Biochemist: The target is a CBM3 domain-containing protein from Polyangium, possibly just one domain of it: MRYKASDTNATNAEIKPHFNVVNGSDASVSLSELTIRYYYTLEPNGSQSEVFHCDYAFVGCGKVSGAFMTTSGANADHYLQVSFSGADVLAPGQQSGEIQARYNKSDYASYDETNDYSFDPTKTSFTEWDRVTLYHNGTLVWGVEP

The starting binder is an antibody Fv: VH: QVQLQQSRAELARPGASVKMSCKASGYTFILYYMQWVKQRPGQALEWIGYIDTFFGETKNNQKFKDKATLTADKSSSTAYMQLSSLTSDDSAVYYCARGFSRYDYWGQGTTLTVSS VL: DIVLTQSPAILSVTPGDSVSLSCRASQSVSNKLHWYQQRSHESPRLLITYTSTLASGIPSRFSGNGSGTDFTLNINSVETEDFGMYFCQQGRIDTSTFGGGTKLEIK

Predicted starting complex, target first:
Amino acid sequence: MRYKASDTNATNAEIKPHFNVVNGSDASVSLSELTIRYYYTLEPNGSQSEVFHCDYAFVGCGKVSGAFMTTSGANADHYLQVSFSGADVLAPGQQSGEIQARYNKSDYASYDETNDYSFDPTKTSFTEWDRVTLYHNGTLVWGVEP
Amino acid sequence: QVQLQQSRAELARPGASVKMSCKASGYTFILYYMQWVKQRPGQALEWIGYIDTFFGETKNNQKFKDKATLTADKSSSTAYMQLSSLTSDDSAVYYCARGFSRYDYWGQGTTLTVSS
Amino acid sequence: DIVLTQSPAILSVTPGDSVSLSCRASQSVSNKLHWYQQRSHESPRLLITYTSTLASGIPSRFSGNGSGTDFTLNINSVETEDFGMYFCQQGRIDTSTFGGGTKLEIK
Repeated sequence: MRYKASDTNATNAEIKPHFNVVNGSDASVSLSELTIRYYYTLEPNGSQSEVFHCDYAFVGCGKVSGAFMTTSGANADHYLQVSFSGADVLAPGQQSGEIQARYNKSDYASYDETNDYSFDPTKTSFTEWDRVTLYHNGTLVWGVEP
Repeated sequence: QVQLQQSRAELARPGASVKMSCKASGYTFILYYMQWVKQRPGQALEWIGYIDTFFGETKNNQKFKDKATLTADKSSSTAYMQLSSLTSDDSAVYYCARGFSRYDYWGQGTTLTVSS
Repeated sequence: DIVLTQSPAILSVTPGDSVSLSCRASQSVSNKLHWYQQRSHESPRLLITYTSTLASGIPSRFSGNGSGTDFTLNINSVETEDFGMYFCQQGRIDTSTFGGGTKLEIK
């Protein structure tokens, strides 16, 4: 699982985690069986209602969905869950290509990313990052949960 | 049908540079990493590095970090390796291979001979 | 860096013999250990992937087993086309390592 912080500022109205998935297993995997979790904290300022956007995806943004979930952990009380639809398959060794996710509070109030488990401003190009987790049919297959 | 077609054999002098190519066909080039491997006559395979053909990012074996430069041209589905400051130790067959963990398709190899 | 040690370096056999080739890793590579065959004057070809999975078009006389640090390639009833070099390769991390190879030669 590879990640890039598109905007490295620690305080932002829009959070822009970008992803690329490489199938490192011995079997083909349907993209629709995969989910990605990006863990963050939701500060009490502004709207607590959040909006997901796909700015670009090689597979097509119409196949990319985001949902906001609650959790508990160090520097993580929420996560963005990125999921996929359609019939796309990743063969062994195949990458998904770029997925440009973005989310914001409905009123564009700022986030503080300094306490976000998955945020790393040093990741300015796609790098393996185990604080972004990957699931296959709900089973953790990459990374460390908070 | 996946095919990796490598450029012709090269003859070079010490201190020169050469650039060899690996043209991919039969699959979507930018969705797979391209690997480069060195083999001296009668010796083991030695990993040089890879290029992420989607993003253009590379990783080299530390032994080759100042020797080999990996690039790719998405529009022609071609990966390139440039070898610089050639010595006789660079005389070998060089392979390109597709993959990240496992290398499922290999080129036919390009033979480099470095002689004074 | 992960070091792969193959043994024996040379294995002399008669066609019809069954053989096992060893690959040992300096640290665990999980199941991400792959085997390649290289016949004389040919490119390497993938034989076994992820320790034990046969690559497409590979005869069933080839098999693999092992885990972690100790891996084996088995060839049941060696055929004349099987002579050549065999390499293991680890793909656990984004850097790769090959073993030194085992030469399978006719006795």

Where do they meet?

Structural biologist: All structures and binding outcomes here are computed predictions, with no measurements behind them. Numbering is sequential along each chain; binder residues carry VH or VL, and unprefixed residues are the target's. CDR-H1 lies against target loop residues F58 and G93 to Q95, and reaches strand residues R2 and V22. CDR-H2 meets R2, N20, E98 and F126, CDR-H3 touches V22, and CDR-L2 covers G24 to D26.

Biochemist: Call the best design so far the parent. How does VH D52S change binding?

Structural biologist: It erodes predicted binding. VH D52, in CDR-H2, forms a salt bridge with R2 and a hydrogen bond to Q95. Serine is shorter and uncharged, so it presumably serves these partners poorly, though the variant has no reliable pose to inspect.

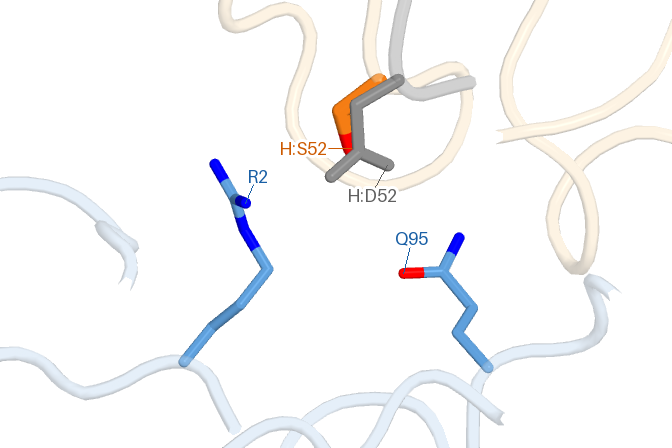
VH D52S near target R2 and Q95, with the old side chain gray, the new one orange and target residues blue. These views use one predicted model apiece and draw its polar contacts as dashes; the description keeps to bonds found in a majority of the models.

Biochemist: Is the VH L31W variant a weaker or stronger partner?

Structural biologist: Much weaker, by prediction. VH L31, in CDR-H1, rests against F58 and Q94 while its backbone hydrogen-bonds to that of Q95. The variant cannot be placed with confidence; perhaps the bulky indole prevents that close backbone approach.

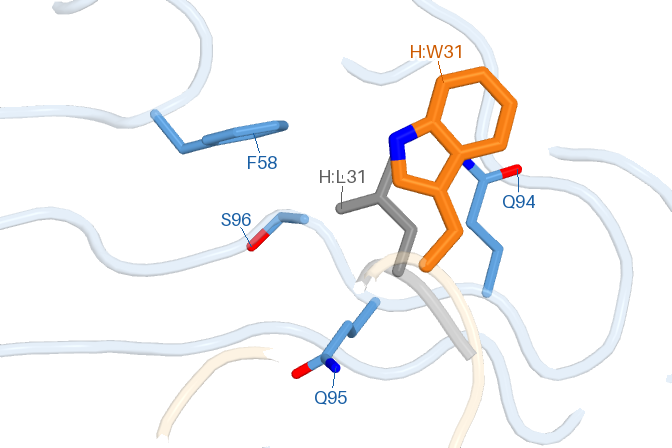
VH L31W beside target F58, Q94, Q95 and S96.

Biochemist: Does VL T53Y reduce affinity?

Structural biologist: Yes, predicted affinity falls sharply. VL T53, in CDR-L2, only grazes D26. No dependable pose emerges with tyrosine, so I can only suggest that this edge lacks room for a large ring.

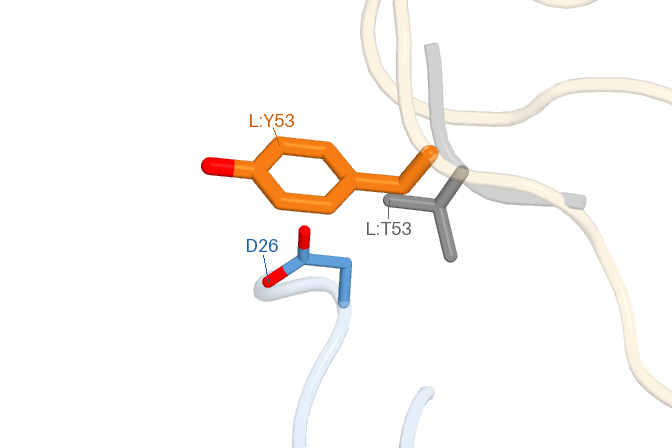
VL T53Y beside target D26.

Biochemist: Does VH L31N show enhanced affinity over the parent?

Structural biologist: No, computed affinity is greatly diminished, and the binding arrangement is uncertain. Asparagine is near leucine in size but polar, which suggests that the contact with F58 and Q94 needs a nonpolar surface as well as a suitable shape.

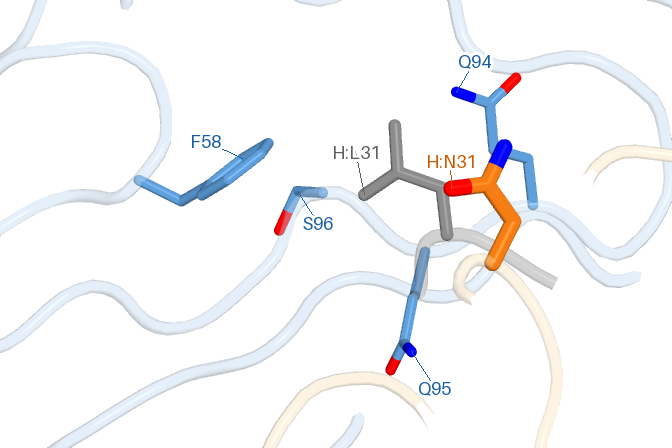
VH L31N with target F58 and Q94 to S96.

Biochemist: Does binding get worse or better with VH I30L and VH L31R together?

Structural biologist: Far worse, the prediction says. In the parent, both residues lean on F58 and hydrogen-bond to Q95 through their backbones. The variant has no trustworthy pose. A long, charged arginine may suit this patch badly, but its effect cannot be separated from the altered branching at VH 30.

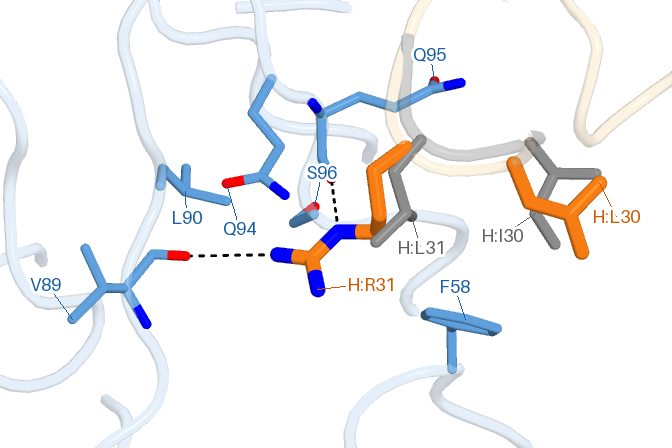
VH I30L and VH L31R near target F58, V89, L90 and Q94 to S96.

Biochemist: Briefly, what does VH F55L do to binding?

Structural biologist: It severely erodes modelled binding. The VH F55 ring, in CDR-H2, lies against N20, E98 and F126. Leucine's contacts are unresolved, but it stays hydrophobic while giving up the flat aromatic face, so shape probably matters here.

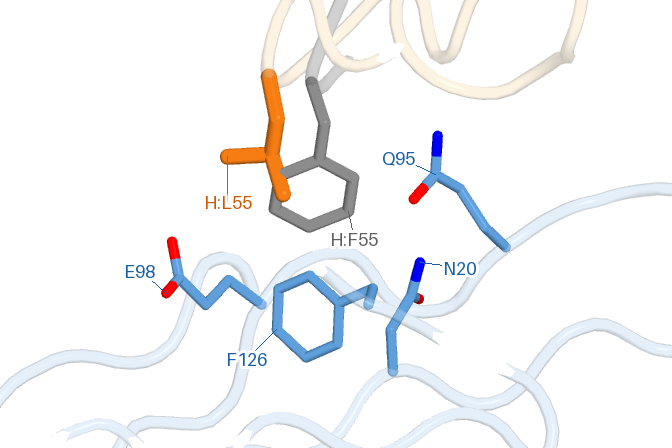
VH F55L among target N20, Q95, E98 and F126.

Biochemist: Does VH F100Y make a weaker or stronger partner?

Structural biologist: Stronger, as predicted, and it becomes the parent. VH F100, in CDR-H3, touches only V22. Tyrosine keeps that contact and also packs against and hydrogen-bonds to R2 and E128, so its hydroxyl plausibly exploits the polar surroundings of V22. Elsewhere, VL T53 settles against D26 and VL I93 against E128. The costs are the VH D52 salt bridge to R2, VH F54 packing against E98, and the VL Y50 hydrogen bond to the S25 backbone.

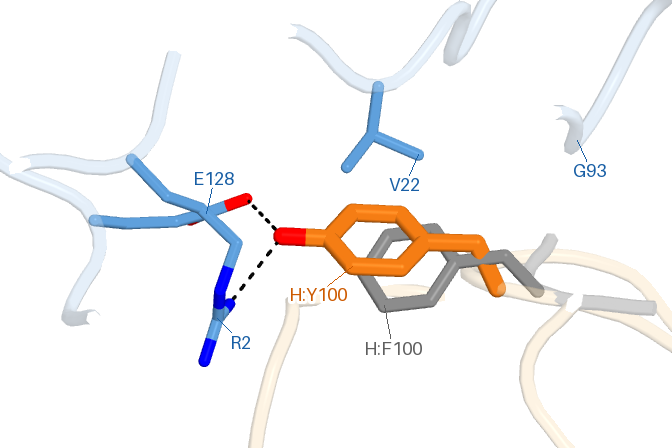
VH F100Y with target R2, V22, G93 and E128.

Biochemist: Does VH Y33N lower affinity?

Structural biologist: No, computed affinity rises, and the replacement is kept. In the parent, VH Y33 of CDR-H1 presses against R2 and hydrogen-bonds to it. Asparagine merely brushes Q95, but VH D52 regains its salt bridge with R2. Relief of crowding around that arginine may outweigh the lost packing of VH Y100 on R2, VL T53 on D26 and VL I93 on E128.

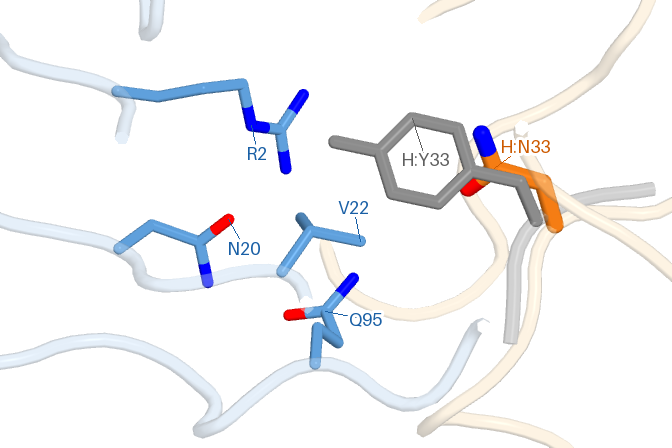
VH Y33N near target R2, N20, V22 and Q95.

Biochemist: Is affinity enhanced with VL I93D?

Structural biologist: No, it is predicted to be comparable, so the parent stays. Neither isoleucine nor aspartate at this CDR-L3 position holds a steady contact with the target here, which may be why the added charge matters little.

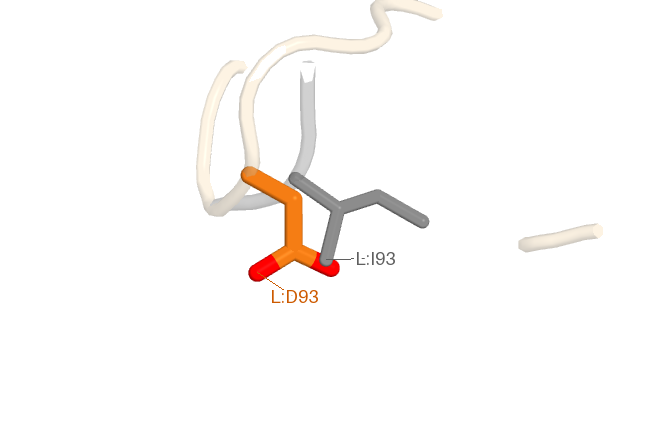
VL I93D, with no target residue close enough to be drawn.

Biochemist: Is binding worse or better with VH L31P plus VL Y50L?

Structural biologist: Much worse in the prediction, with no well-defined pose. Proline lacks the amide hydrogen and restricts the backbone, which could disrupt the pairing of VH 31 with Q95. Leucine removes the VL Y50 ring that covers G24 to D26, and its side chain cannot hydrogen-bond to the G24 backbone. Either replacement, or both, could be responsible.

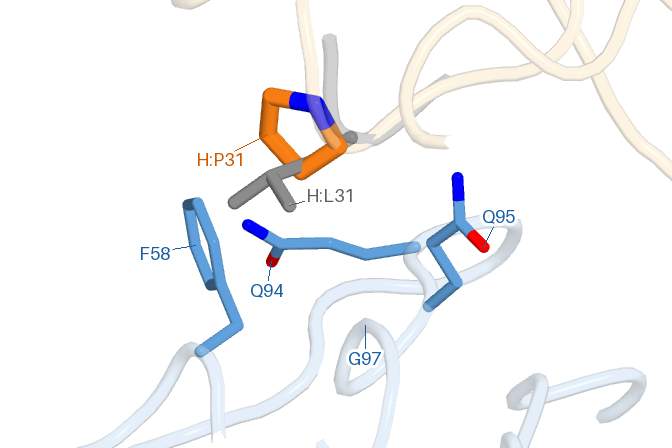
VH L31P beside target F58, Q94, Q95 and G97.

Biochemist: How do VH Y32F and VL Y50H together change binding?

Structural biologist: They boost predicted binding, and both carry forward. VH F32, in CDR-H1, still lies on G93 and Q94 but gives up tyrosine's hydrogen bond to Q94. The smaller VL H50 keeps the hydrogen bond to the G24 backbone and the packing against S25 and D26, though not against G24. VL T53 also returns to D26. These contacts do not clearly explain the gain, and this round isolates neither replacement.

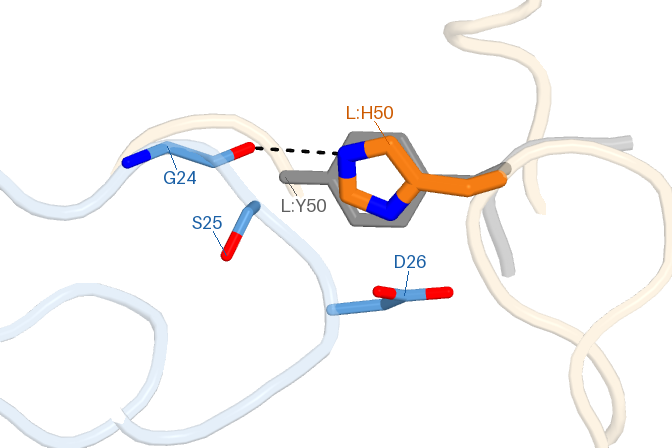
VL Y50H beside target G24, S25 and D26.

Biochemist: Is the VH F54Y variant weaker or stronger?

Structural biologist: Weaker, as modelled. Either ring at this CDR-H2 position sits against F58, Q95, G97 and E98, so the contacts leave the loss unexplained. Possibly the hydroxyl sheds water without finding a hydrogen-bond partner.

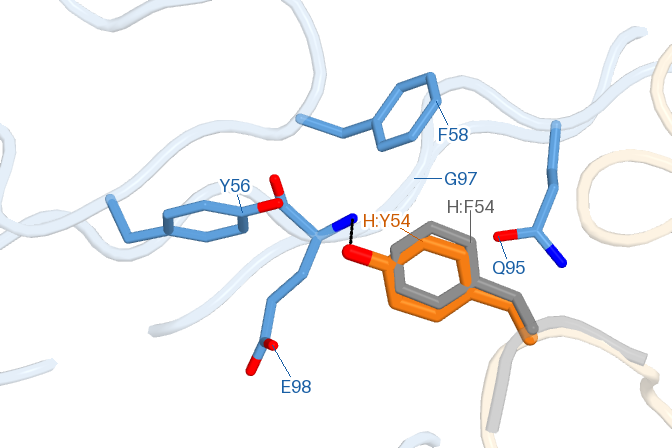
VH F54Y among target Y56, F58, Q95, G97 and E98.

Biochemist: Does VH F32E reduce affinity?

Structural biologist: Yes, expected affinity drops steeply. Glutamate still touches Q94 but loses G93, and VH L31 loses its packing against Q94. New hydrogen bonds, from VH R102 to the P92 backbone and VL K32 to the G24 backbone, do not compensate. Glycine leaves its backbone exposed, and a flat ring probably covers that better than a carboxylate does.

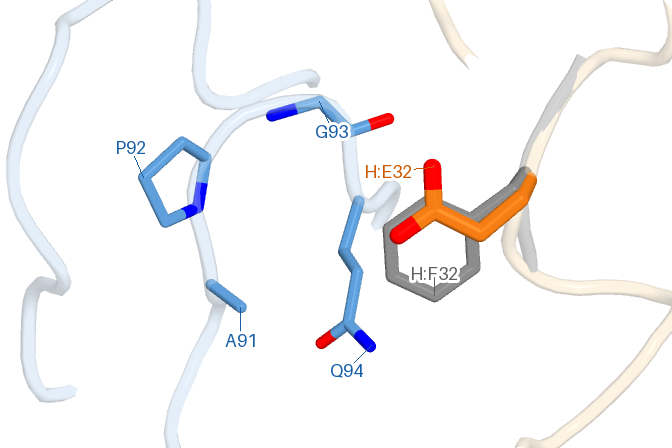
VH F32E beside target A91, P92, G93 and Q94.

Biochemist: Does VH F55Y enhance affinity over the parent?

Structural biologist: No, modelled affinity is much diminished. Tyrosine retains F126 but loses N20 and E98. Taken with the leucine result, this suggests a spot that fits phenylalanine closely and accommodates a hydroxyl poorly.

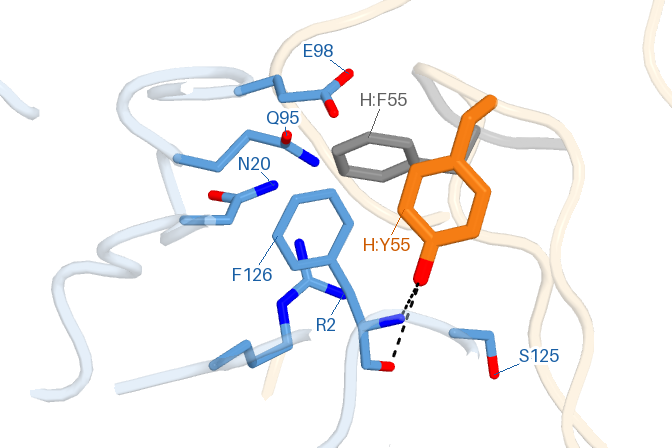
VH F55Y with target R2, N20, Q95, E98, S125 and F126.

Biochemist: Does binding get worse or better with VH R102L?

Structural biologist: Most likely neither, by prediction, and the parent is unchanged. VH R102, in CDR-H3, only skims P92, and leucine finds no lasting contact, so there seems little to lose or gain in this parent.

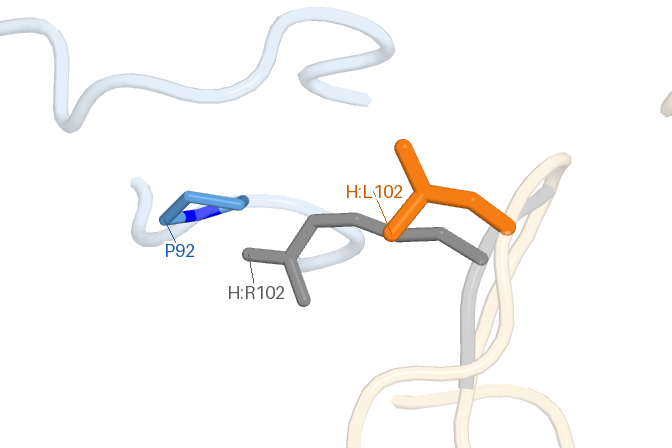
VH R102L near target P92.

Biochemist: What effect does VH Y100E have on binding?

Structural biologist: It greatly erodes computed binding. Tyrosine rests on V22 and hydrogen-bonds to E128. Glutamate trades these for a salt bridge with R2, while placing its negative charge near E128. VL K32 gains a hydrogen bond to the G24 backbone, and VH F55 loses N20. Repulsion and lost packing probably outweigh the new bridge.

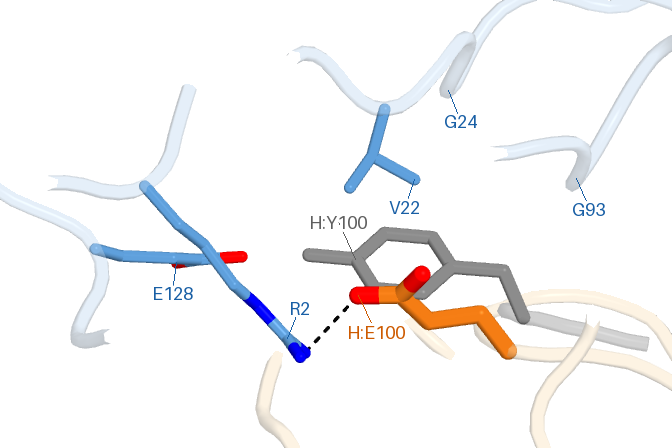
VH Y100E with target R2, V22, G24, G93 and E128.

Biochemist: Is VH N33F a weaker or stronger partner than the parent?

Structural biologist: Stronger, the prediction indicates, and it is kept. Where asparagine hardly reaches Q95, phenylalanine packs against R2 and V22. VH Y100 gains packing against E128, while VH F55 loses N20 and VL T53 loses a hydrogen bond to D26. A ring evidently fits at VH 33, so the earlier tyrosine's drawback may be its hydroxyl near R2, although the two rings are never compared in the same parent.

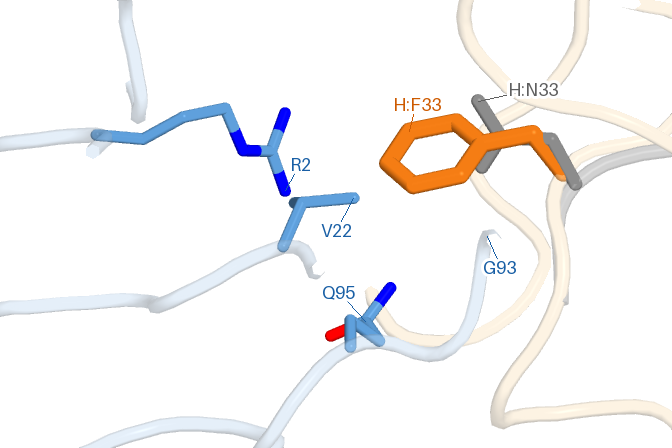
VH N33F near target R2, V22, G93 and Q95.

Biochemist: Which design comes out best overall?

Structural biologist: The one carrying VH Y32F, VH Y33F, VH F100Y and VL Y50H. It has a confidently modelled interface and is predicted to bind far better than the start: VH: QVQLQQSRAELARPGASVKMSCKASGYTFILFFMQWVKQRPGQALEWIGYIDTFFGETKNNQKFKDKATLTADKSSSTAYMQLSSLTSDDSAVYYCARGYSRYDYWGQGTTLTVSS VL: DIVLTQSPAILSVTPGDSVSLSCRASQSVSNKLHWYQQRSHESPRLLITHTSTLASGIPSRFSGNGSGTDFTLNINSVETEDFGMYFCQQGRIDTSTFGGGTKLEIK

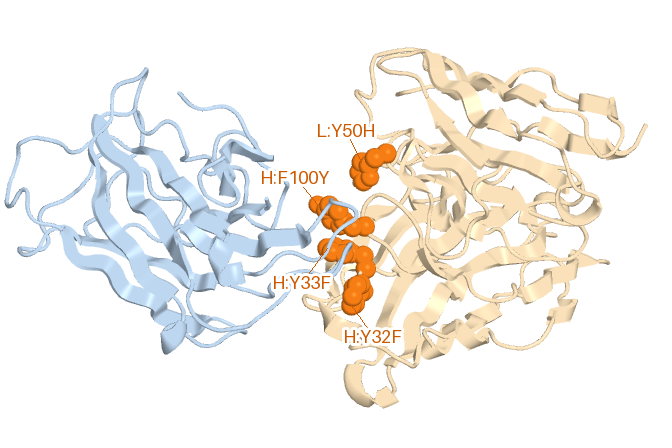
The whole final complex, with the target pale blue, the binder pale orange and side chains that differ from the start as orange spheres.

Biochemist: What does this target want from a binder?

Structural biologist: The predictions favor aliphatic side chains at VH 30 and VH 31 against F58, particularly leucine at VH 31, with its backbone paired to Q95. They favor phenylalanine at VH 32 over G93 and Q94, at VH 33 against R2 and V22, at VH 54 against F58, Q95 and G97, and at VH 55 against E98 and F126.

Polar groups are favored where they have partners: VH D52 with R2 and Q95, VH Y100 with E128, and VL H50 with the G24 backbone and D26. In the final model, D26 also forms a salt bridge with VH R102 and a hydrogen bond with framework residue VL T49, though no round establishes their worth.

The predictions argue against tryptophan or asparagine at VH 31, serine at VH 52, tyrosine at VH 54, VH 55 or VL 53, leucine at VH 55, and glutamate in place of the rings at VH 32 and VH 100.